# Editing a minibinder against a Herbaspirillum polyketide cyclase/dehydrase/lipid transport protein

This site asked a binder to cover greasy and polar chemistry side by side. On the target, a polyketide cyclase/dehydrase/lipid transport protein from Herbaspirillum, a helix mixed alanines and aromatic rings with charges and hydrogen-bonding groups, and a strand carrying leucines lay nearby. The 91-residue minibinder met this surface with its strands and loops. All structures and binding outcomes here were computed, not measured.

Target sequence: MSAPLPVLVLHVTLPVAAAQAYAFLADPRNMAQWASGLGQGLTQEGGAWVAEGETGKVSIRFAEPNPYGVLDHEVTLPGGARVAVPMRVVANGDAASELTFILFRQPGMDDKKFAEDAQWVMHDLQALQRLLSPPADSAGQAAAPAP

Starting binder: SIFDAIEYDEDLSEKEKKRLKDLVRDLYDELKPLDIKRVTFSKNEFLLTMEIDTKDGYRYVYVLDGDQALGMKFDKNGNLLSYNIYKRKKR

In silico complex, binder last:
Amino acid sequence: MSAPLPVLVLHVTLPVAAAQAYAFLADPRNMAQWASGLGQGLTQEGGAWVAEGETGKVSIRFAEPNPYGVLDHEVTLPGGARVAVPMRVVANGDAASELTFILFRQPGMDDKKFAEDAQWVMHDLQALQRLLSPPADSAGQAAAPAP
Amino acid sequence: SIFDAIEYDEDLSEKEKKRLKDLVRDLYDELKPLDIKRVTFSKNEFLLTMEIDTKDGYRYVYVLDGDQALGMKFDKNGNLLSYNIYKRKKR
Repeated sequence: MSAPLPVLVLHVTLPVAAAQAYAFLADPRNMAQWASGLGQGLTQEGGAWVAEGETGKVSIRFAEPNPYGVLDHEVTLPGGARVAVPMRVVANGDAASELTFILFRQPGMDDKKFAEDAQWVMHDLQALQRLLSPPADSAGQAAAPAP
Repeated sequence: SIFDAIEYDEDLSEKEKKRLKDLVRDLYDELKPLDIKRVTFSKNEFLLTMEIDTKDGYRYVYVLDGDQALGMKFDKNGNLLSYNIYKRKKR
């Protein structure tokens, strides 16, 4: 019965085909390589994946494998709060892809906290972009498209 | 001015002041017309944040992480009106 939350859609262009991006992102064991805050990485416990975060145990449920580029996950924070993280990857030509991340402004979150969360997400998406860049170091690589 | 707010802040390091001044220089055309009510800084281990309140009720929040800044414009009710991502210009 609550009003819809304010939202920001964040995105990054990845320099790999959508199928390659999906295969990498759909594997929970890869998440700690680009997403910050997961310590030693995720360990499977039943239908969820668990990491030790700074303030306690974090668990993540991932979308079932699918052909549509759906990478949604649900994060359960210490204390039990659940946060939906809708993510999608789609083709952007045959050698690049576009990843979207929907960030919801939680009730009571002030402007500063929302902006900080958005920057943290962009930090992680850009780490992912660098990780998926060709194996040459990034010294001569063209700059990523600006939003 | 925003430069004075940065320069005379008691808690910012010299590195943080330089980073913020570079941002303000990069964003001169965007920030120049603002009728500023207040400038506030905050930081944690990873992020440096500048908030600008304008006399006409807008809030601009700039979150800095290395050479990048995410800037957001809010109205007085907290509605996000726009955002941009800025890379630090070479000087």

Each mutant was built on the best design so far, called the reference, and compared with it.

## 1. Binder position 49

Threonine 49 to valine versus the reference: the predicted advantage went to the reference. On its strand, Thr49 had rested against target Lys112 and hydrogen-bonded to target Glu116. Valine, similar in shape but without a hydroxyl, touched both and bonded to neither. Binder Asp65 also lost its hydrogen bond to target His123. The missing hydroxyl was a likely cost, and threonine stayed.

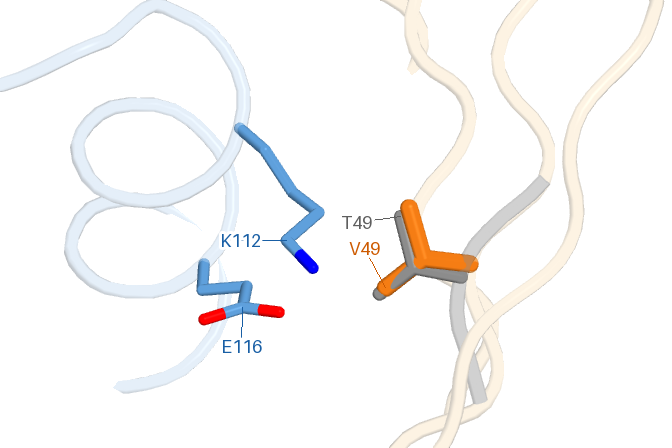
Threonine 49 to valine beside target Lys112 and Glu116, with the old side chain gray, the new one orange and target residues blue. Here and below, any dashes link polar atoms that lie close in one sampled model; some don't hold up in repeat predictions, and the text doesn't count them.

## 2. Binder positions 44 and 80

When asparagine 44 to aspartate and leucine 80 to valine went in together, predicted affinity rose. Both positions lay in loops. Leu80 had only grazed target Leu8 and Phe114, whereas Val80 settled against Phe114. Asn44 had made no lasting contact, and Asp44 put a negative charge near target Glu116. Binder Asp65 lost its hydrogen bond to target His123.

The nonpolar packing looked more helpful than the like-charge pairing, but neither edit was tested alone. Both entered the reference.

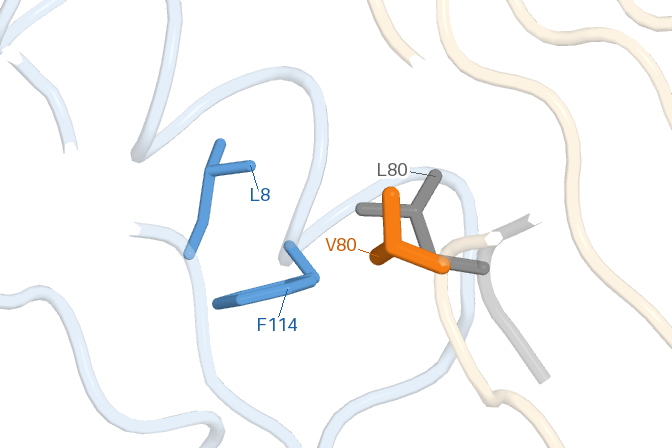
Leucine 80 to valine, with target Leu8 and Phe114.

## 3. Binder positions 68 and 87

Against the reference, the mutant combining glutamine 68 to serine with lysine 87 to arginine roughly tied on predicted affinity. Gln68, on a strand, had hydrogen-bonded to target Gln119 and Gln126. The shorter serine bonded only to Gln119, partly through backbone, and binder Val63 added a backbone hydrogen bond to that residue. On another strand, Arg87 brushed target Gln126 and Gln129, where lysine had made no stable contact. Gains and losses may have cancelled, and neither edit was kept.

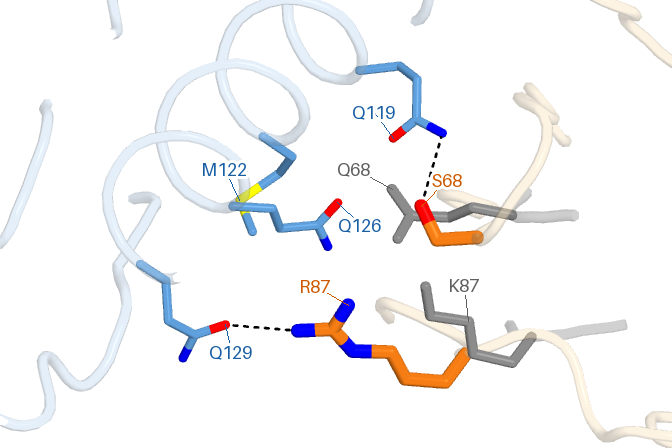
Glutamine 68 to serine and lysine 87 to arginine, with target Gln119, Met122, Gln126 and Gln129.

## 4. Binder position 65

The short version for aspartate 65 to glutamate: likely better binding. In the reference, this strand residue had simply leaned on target Gln119. Glutamate hydrogen-bonded to Gln119 and target His123, and also packed against the histidine. With the charge unchanged, the extra methylene probably gave the carboxylate the reach it needed. Glu65 was carried forward.

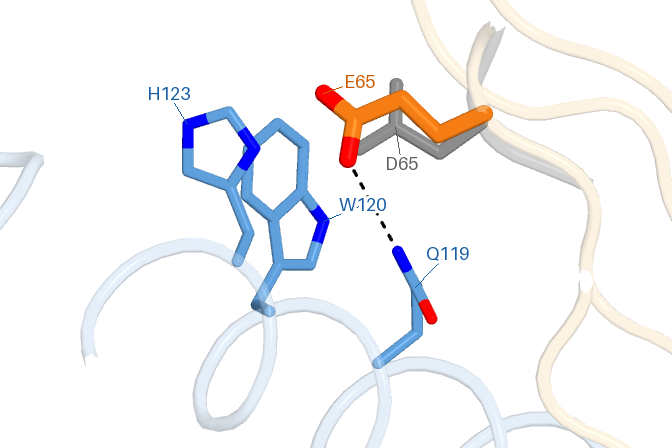
Aspartate 65 to glutamate, with target Gln119, Trp120 and His123.

## 5. Binder position 47

Leucine 47 to valine versus the reference: the computed edge lay with the reference. From its loop, Leu47 had lain against target Glu116 and Trp120. Valine left the tryptophan and scarcely reached the glutamate. New contacts from binder Phe74 to target Ala115 and binder Ile85 to target Met122 did not compensate. Valine was nonpolar but apparently too short, so leucine remained.

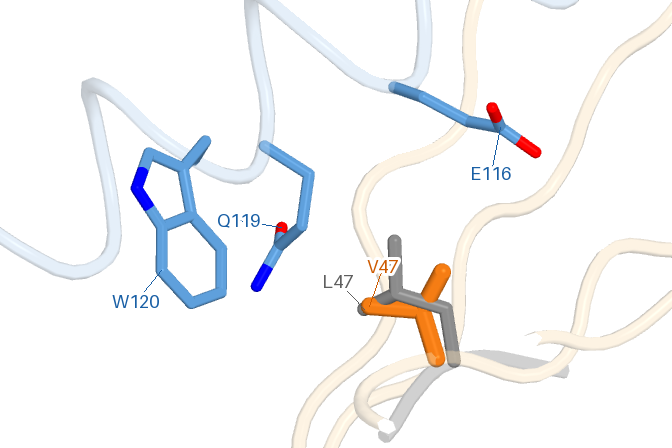
Leucine 47 to valine, with target Glu116, Gln119 and Trp120.

## 6. Binder position 74

Putting phenylalanine 74 to histidine into the binder lowered predicted affinity. Phe74, on a strand, had covered target Asp111 and Phe114, and histidine retained only Asp111. A smaller, more polar ring was presumably a poorer partner for the target's phenyl ring. The edit was dropped.

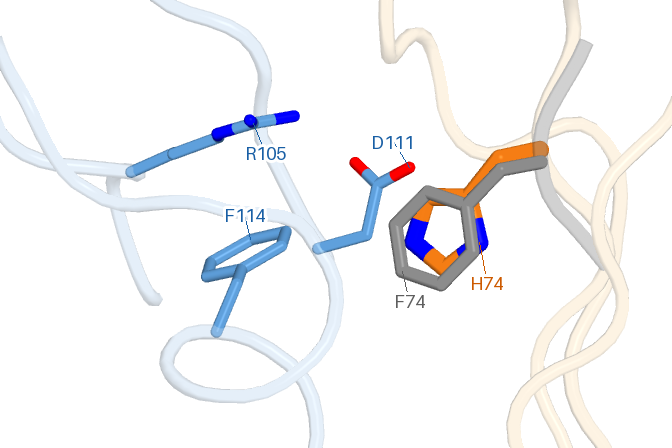
Phenylalanine 74 to histidine, with target Arg105, Asp111 and Phe114.

## 7. Binder position 47

Against the reference, the leucine 47 to glutamine mutant lost heavily on predicted affinity. Glutamine still reached target Trp120 but gave up leucine's contact with target Glu116. Binder Glu65 lost its hydrogen bond to target Gln119, although binder Val63 gained a backbone bond there and binder Ile85 met target Met122.

Taken with the valine result, this suggested that the position needed both length and nonpolar character. Leucine was retained.

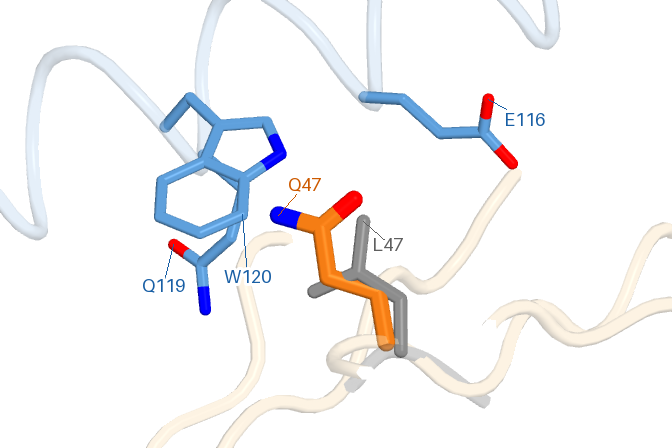
Leucine 47 to glutamine, with target Glu116, Gln119 and Trp120.

## 8. Binder position 78

In short, glycine 78 to tyrosine likely weakened binding. The backbone hydrogen bond from this loop position to target Arg105 survived, and the ring added no contact, so the contacts did not explain the result. Glycine permits backbone angles that strain other residues, which may have mattered here. It stayed in place.

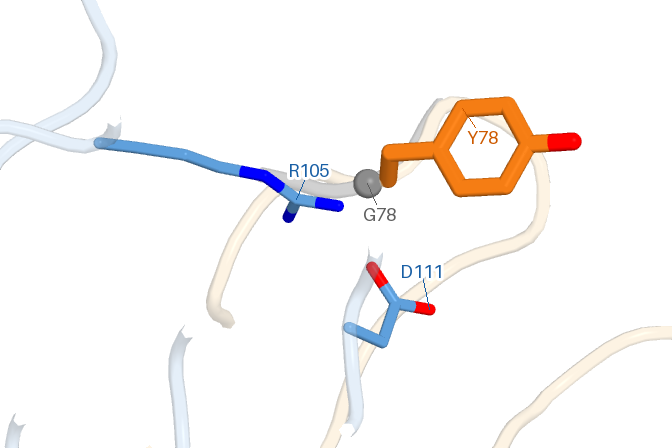
Glycine 78 to tyrosine, with target Arg105 and Asp111.

## 9. Binder position 61

Valine 61 to leucine versus the reference: the prediction favored the reference. Val61 had sat on its strand against target Ala115. Leucine spread onto target Asp111 and Lys112 as well, and binder Ile85 gained contact with target Met122. However, binder Thr49 lost its hydrogen bond to target Glu116, and binder Glu51 came off Lys112. The larger side chain seemed to buy contact at its neighbors' expense, and it was not adopted.

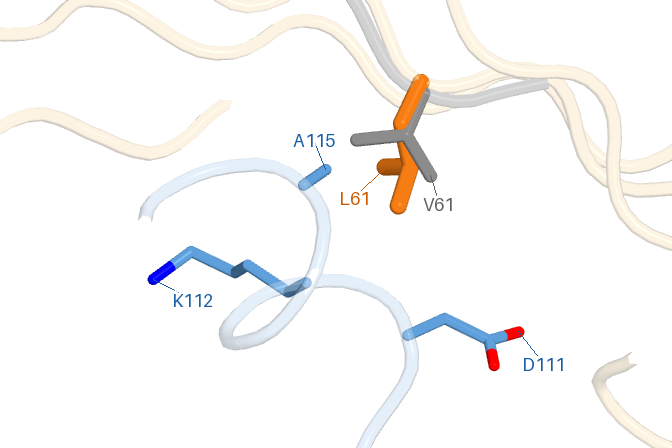
Valine 61 to leucine, with target Asp111, Lys112 and Ala115.

## 10. Binder position 51

With glutamate 51 to leucine in the binder, predicted affinity held about level. Glu51, a strand residue, had packed against target Lys112 without forming a salt bridge, and leucine made only glancing contact. Losing both the charge and most of the packing to so little effect suggested a minor role. The reference was unchanged.

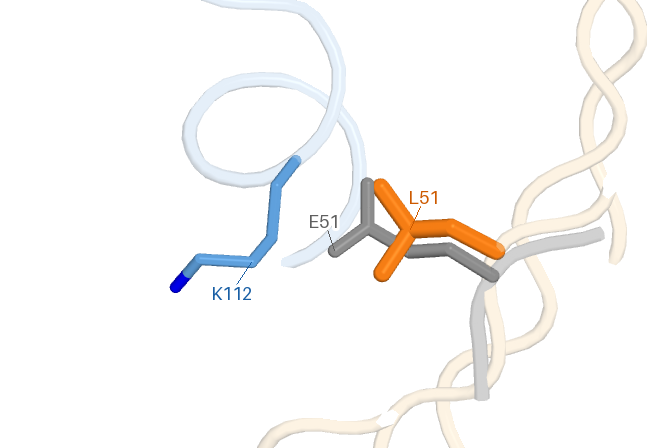
Glutamate 51 to leucine, with target Lys112.

## 11. Binder position 49

Against the reference, the threonine 49 to lysine mutant lost by a wide margin on predicted affinity. The complex could not be modelled reliably, leaving no new contacts to interpret. Lysine might have paired with target Glu116, but its long, positive side chain would also have approached target Lys112. Like valine, it lacked the compact hydroxyl that had bonded to Glu116. Thr49 stayed.

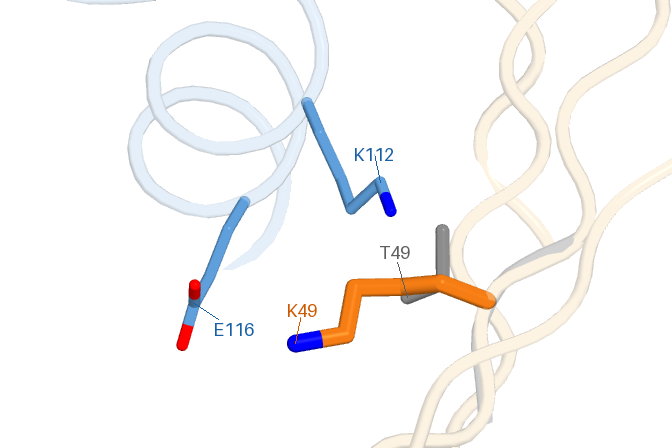
Threonine 49 to lysine, with target Lys112 and Glu116.

## 12. Binder position 83

The short version for tyrosine 83 to arginine: likely much worse binding. Tyr83 had extended from its strand onto Leu8 and Leu10 of the target's strand. No dependable binding arrangement emerged for the mutant. A flexible, charged side chain was plausibly a poor substitute for a ring against these leucines, and the edit was discarded.

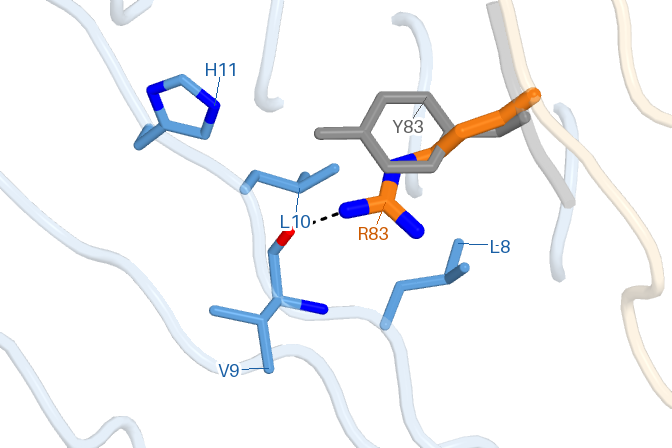
Tyrosine 83 to arginine, with target Leu8, Val9, Leu10 and His11.

## 13. Binder position 68

Glutamine 68 to leucine versus the reference: the modelled advantage stayed with the reference. Leucine touched target Gln119 and Gln126 but could not hydrogen-bond to them as glutamine had. Binder Glu65 also lost its bond to Gln119. Binder Leu70 gained a backbone bond to that residue and binder Ile85 reached target Met122, without making up the difference.

The serine mutant, with its accompanying edit, had kept hydrogen bonding here and tied, so polarity probably mattered. Gln68 remained.

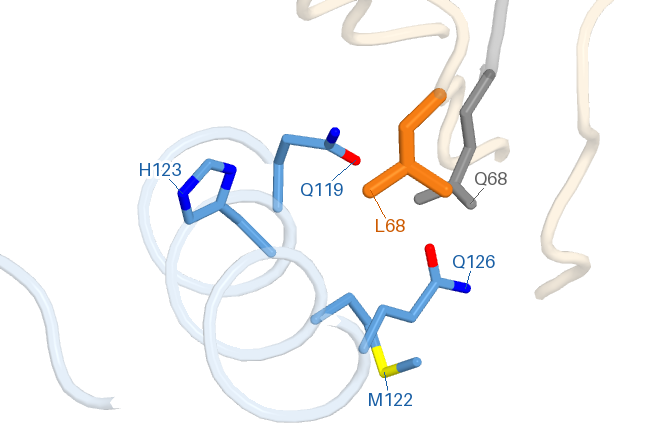
Glutamine 68 to leucine, with target Gln119, Met122, His123 and Gln126.

## 14. Binder position 59

When arginine 59 to leucine went into the binder, predicted affinity fell. From its strand, Arg59 had packed against target Asp111 and formed a salt bridge with it. Leucine kept the packing without the bridge, while binder Ile85 picked up target Met122. A nonpolar side chain may have been ill suited to sitting beside a carboxylate. The edit was not kept.

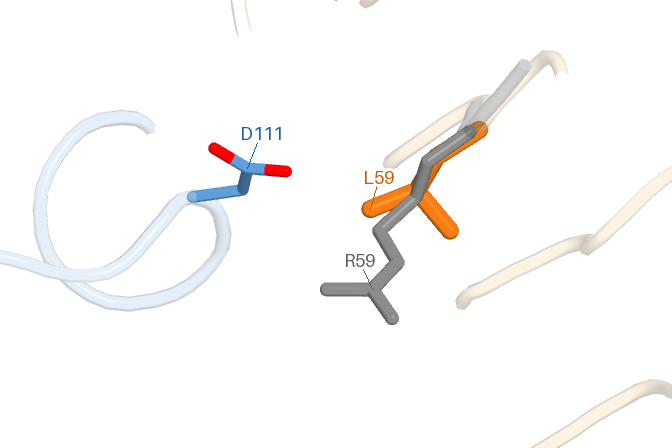
Arginine 59 to leucine, with target Asp111.

## 15. Binder position 59

Against the reference, the arginine 59 to glutamate mutant won on predicted affinity. Glutamate still packed against target Asp111, but replaced the salt bridge with a like-charge pairing. Elsewhere, binder Val61 gained contact with Asp111, binder Phe74 with target Ala115, and binder Ile85 with target Met122.

The local charges did not explain the gain, though closer packing elsewhere may have contributed. Nor could loss of the bridge alone account for the leucine result, since glutamate lost it too. A water-friendly side chain may have mattered more than the sign of its charge. This mutant became the reference.

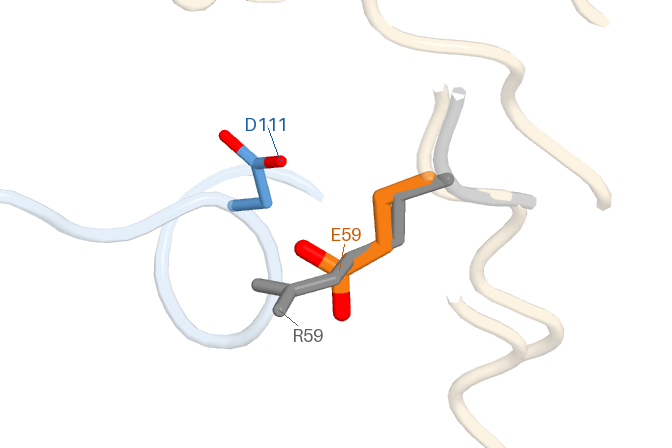
Arginine 59 to glutamate, with target Asp111.

## 16. Binder position 72

In brief, methionine 72 to tyrosine likely made binding far weaker. Met72, on a strand, had nestled among target Leu8, Phe114 and Ala115. Tyrosine kept Leu8 and Ala115, reached target Ala118 and hydrogen-bonded to the Ala115 backbone, but lost Phe114. Binder Gln68 lost its bond to target Gln119, and binder Leu70 replaced Ile85 against target Met122. The rigid ring seemed to disturb a fit that flexible methionine allowed, despite the new hydrogen bond. Methionine was kept.

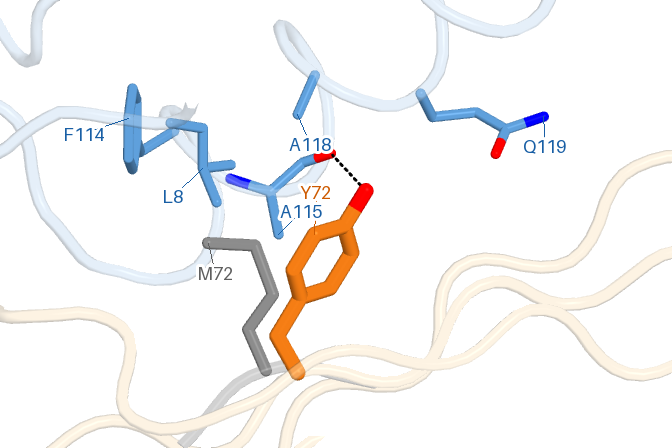
Methionine 72 to tyrosine, with target Leu8, Phe114, Ala115, Ala118 and Gln119.

## 17. Binder position 47

Leucine 47 to aspartate versus the reference: the reference came out ahead in predicted binding. Aspartate only skimmed target Gln119 and Trp120, where leucine had packed against target Glu116 and Trp120. Binder Asp44 sat near the like-charged Glu116, and binder Gln68 lost its hydrogen bond to Gln119.

Short and charged, aspartate again pointed to a need for nonpolar reach, although the contacts left unclear why glutamine had cost more. Leu47 stayed.

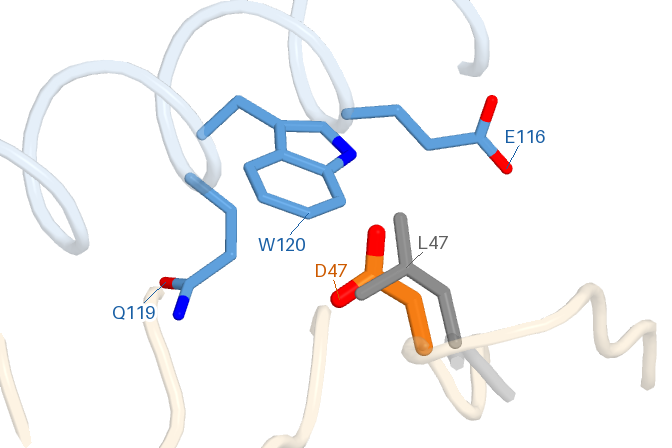
Leucine 47 to aspartate, with target Glu116, Gln119 and Trp120.

## The final design

The best design was mutant 15, which carried asparagine 44 to aspartate, arginine 59 to glutamate, aspartate 65 to glutamate and leucine 80 to valine. It was predicted to bind far better than the starting binder, with a confidently modelled interface.

Final binder: SIFDAIEYDEDLSEKEKKRLKDLVRDLYDELKPLDIKRVTFSKDEFLLTMEIDTKDGYEYVYVLEGDQALGMKFDKNGNVLSYNIYKRKKR

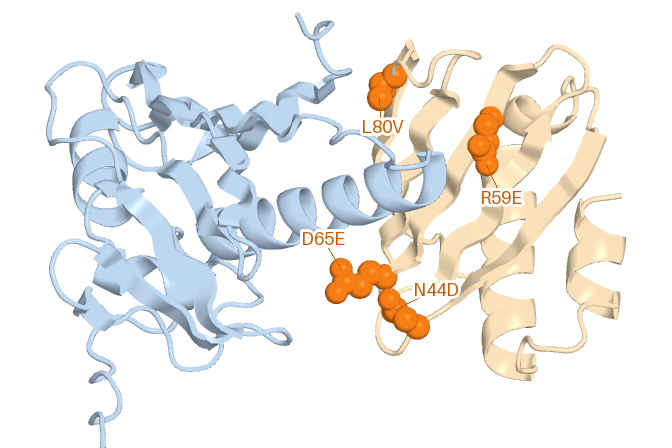
The whole final complex, with the target pale blue, the binder pale orange and side chains that differ from the start as orange spheres.

## What this target wants from a binder

The predictions favored well-fitted nonpolar side chains over the target's greasy patches: binder Leu47 against Trp120, flexible Met72 among Leu8, Phe114 and Ala115, Phe74 on Phe114, and Tyr83 over Leu8 and Leu10. Compact binder Val61 suited target Ala115. Binder Val80 also met target Phe114, though its benefit was never separated from that of binder Asp44. Binder Phe46, Val63, Leu70 and Ile85 added packing but went untested.

At the polar sites, the predictions favored hydrogen-bonding groups with suitable reach: binder Thr49 for target Glu116, binder Glu65 for target Gln119 and His123, and binder Gln68 for target Gln119 and Gln126. On the binder, glycine was preferred to tyrosine at 78, position 51 tolerated leucine, and glutamate did best at 59 despite facing an aspartate.

They disfavored shorter or polar replacements at binder position 47, extra bulk at 61 and 72, histidine at 74, positive charges at 49 and 83, and nonpolar substitutes at 49, 59 and 68.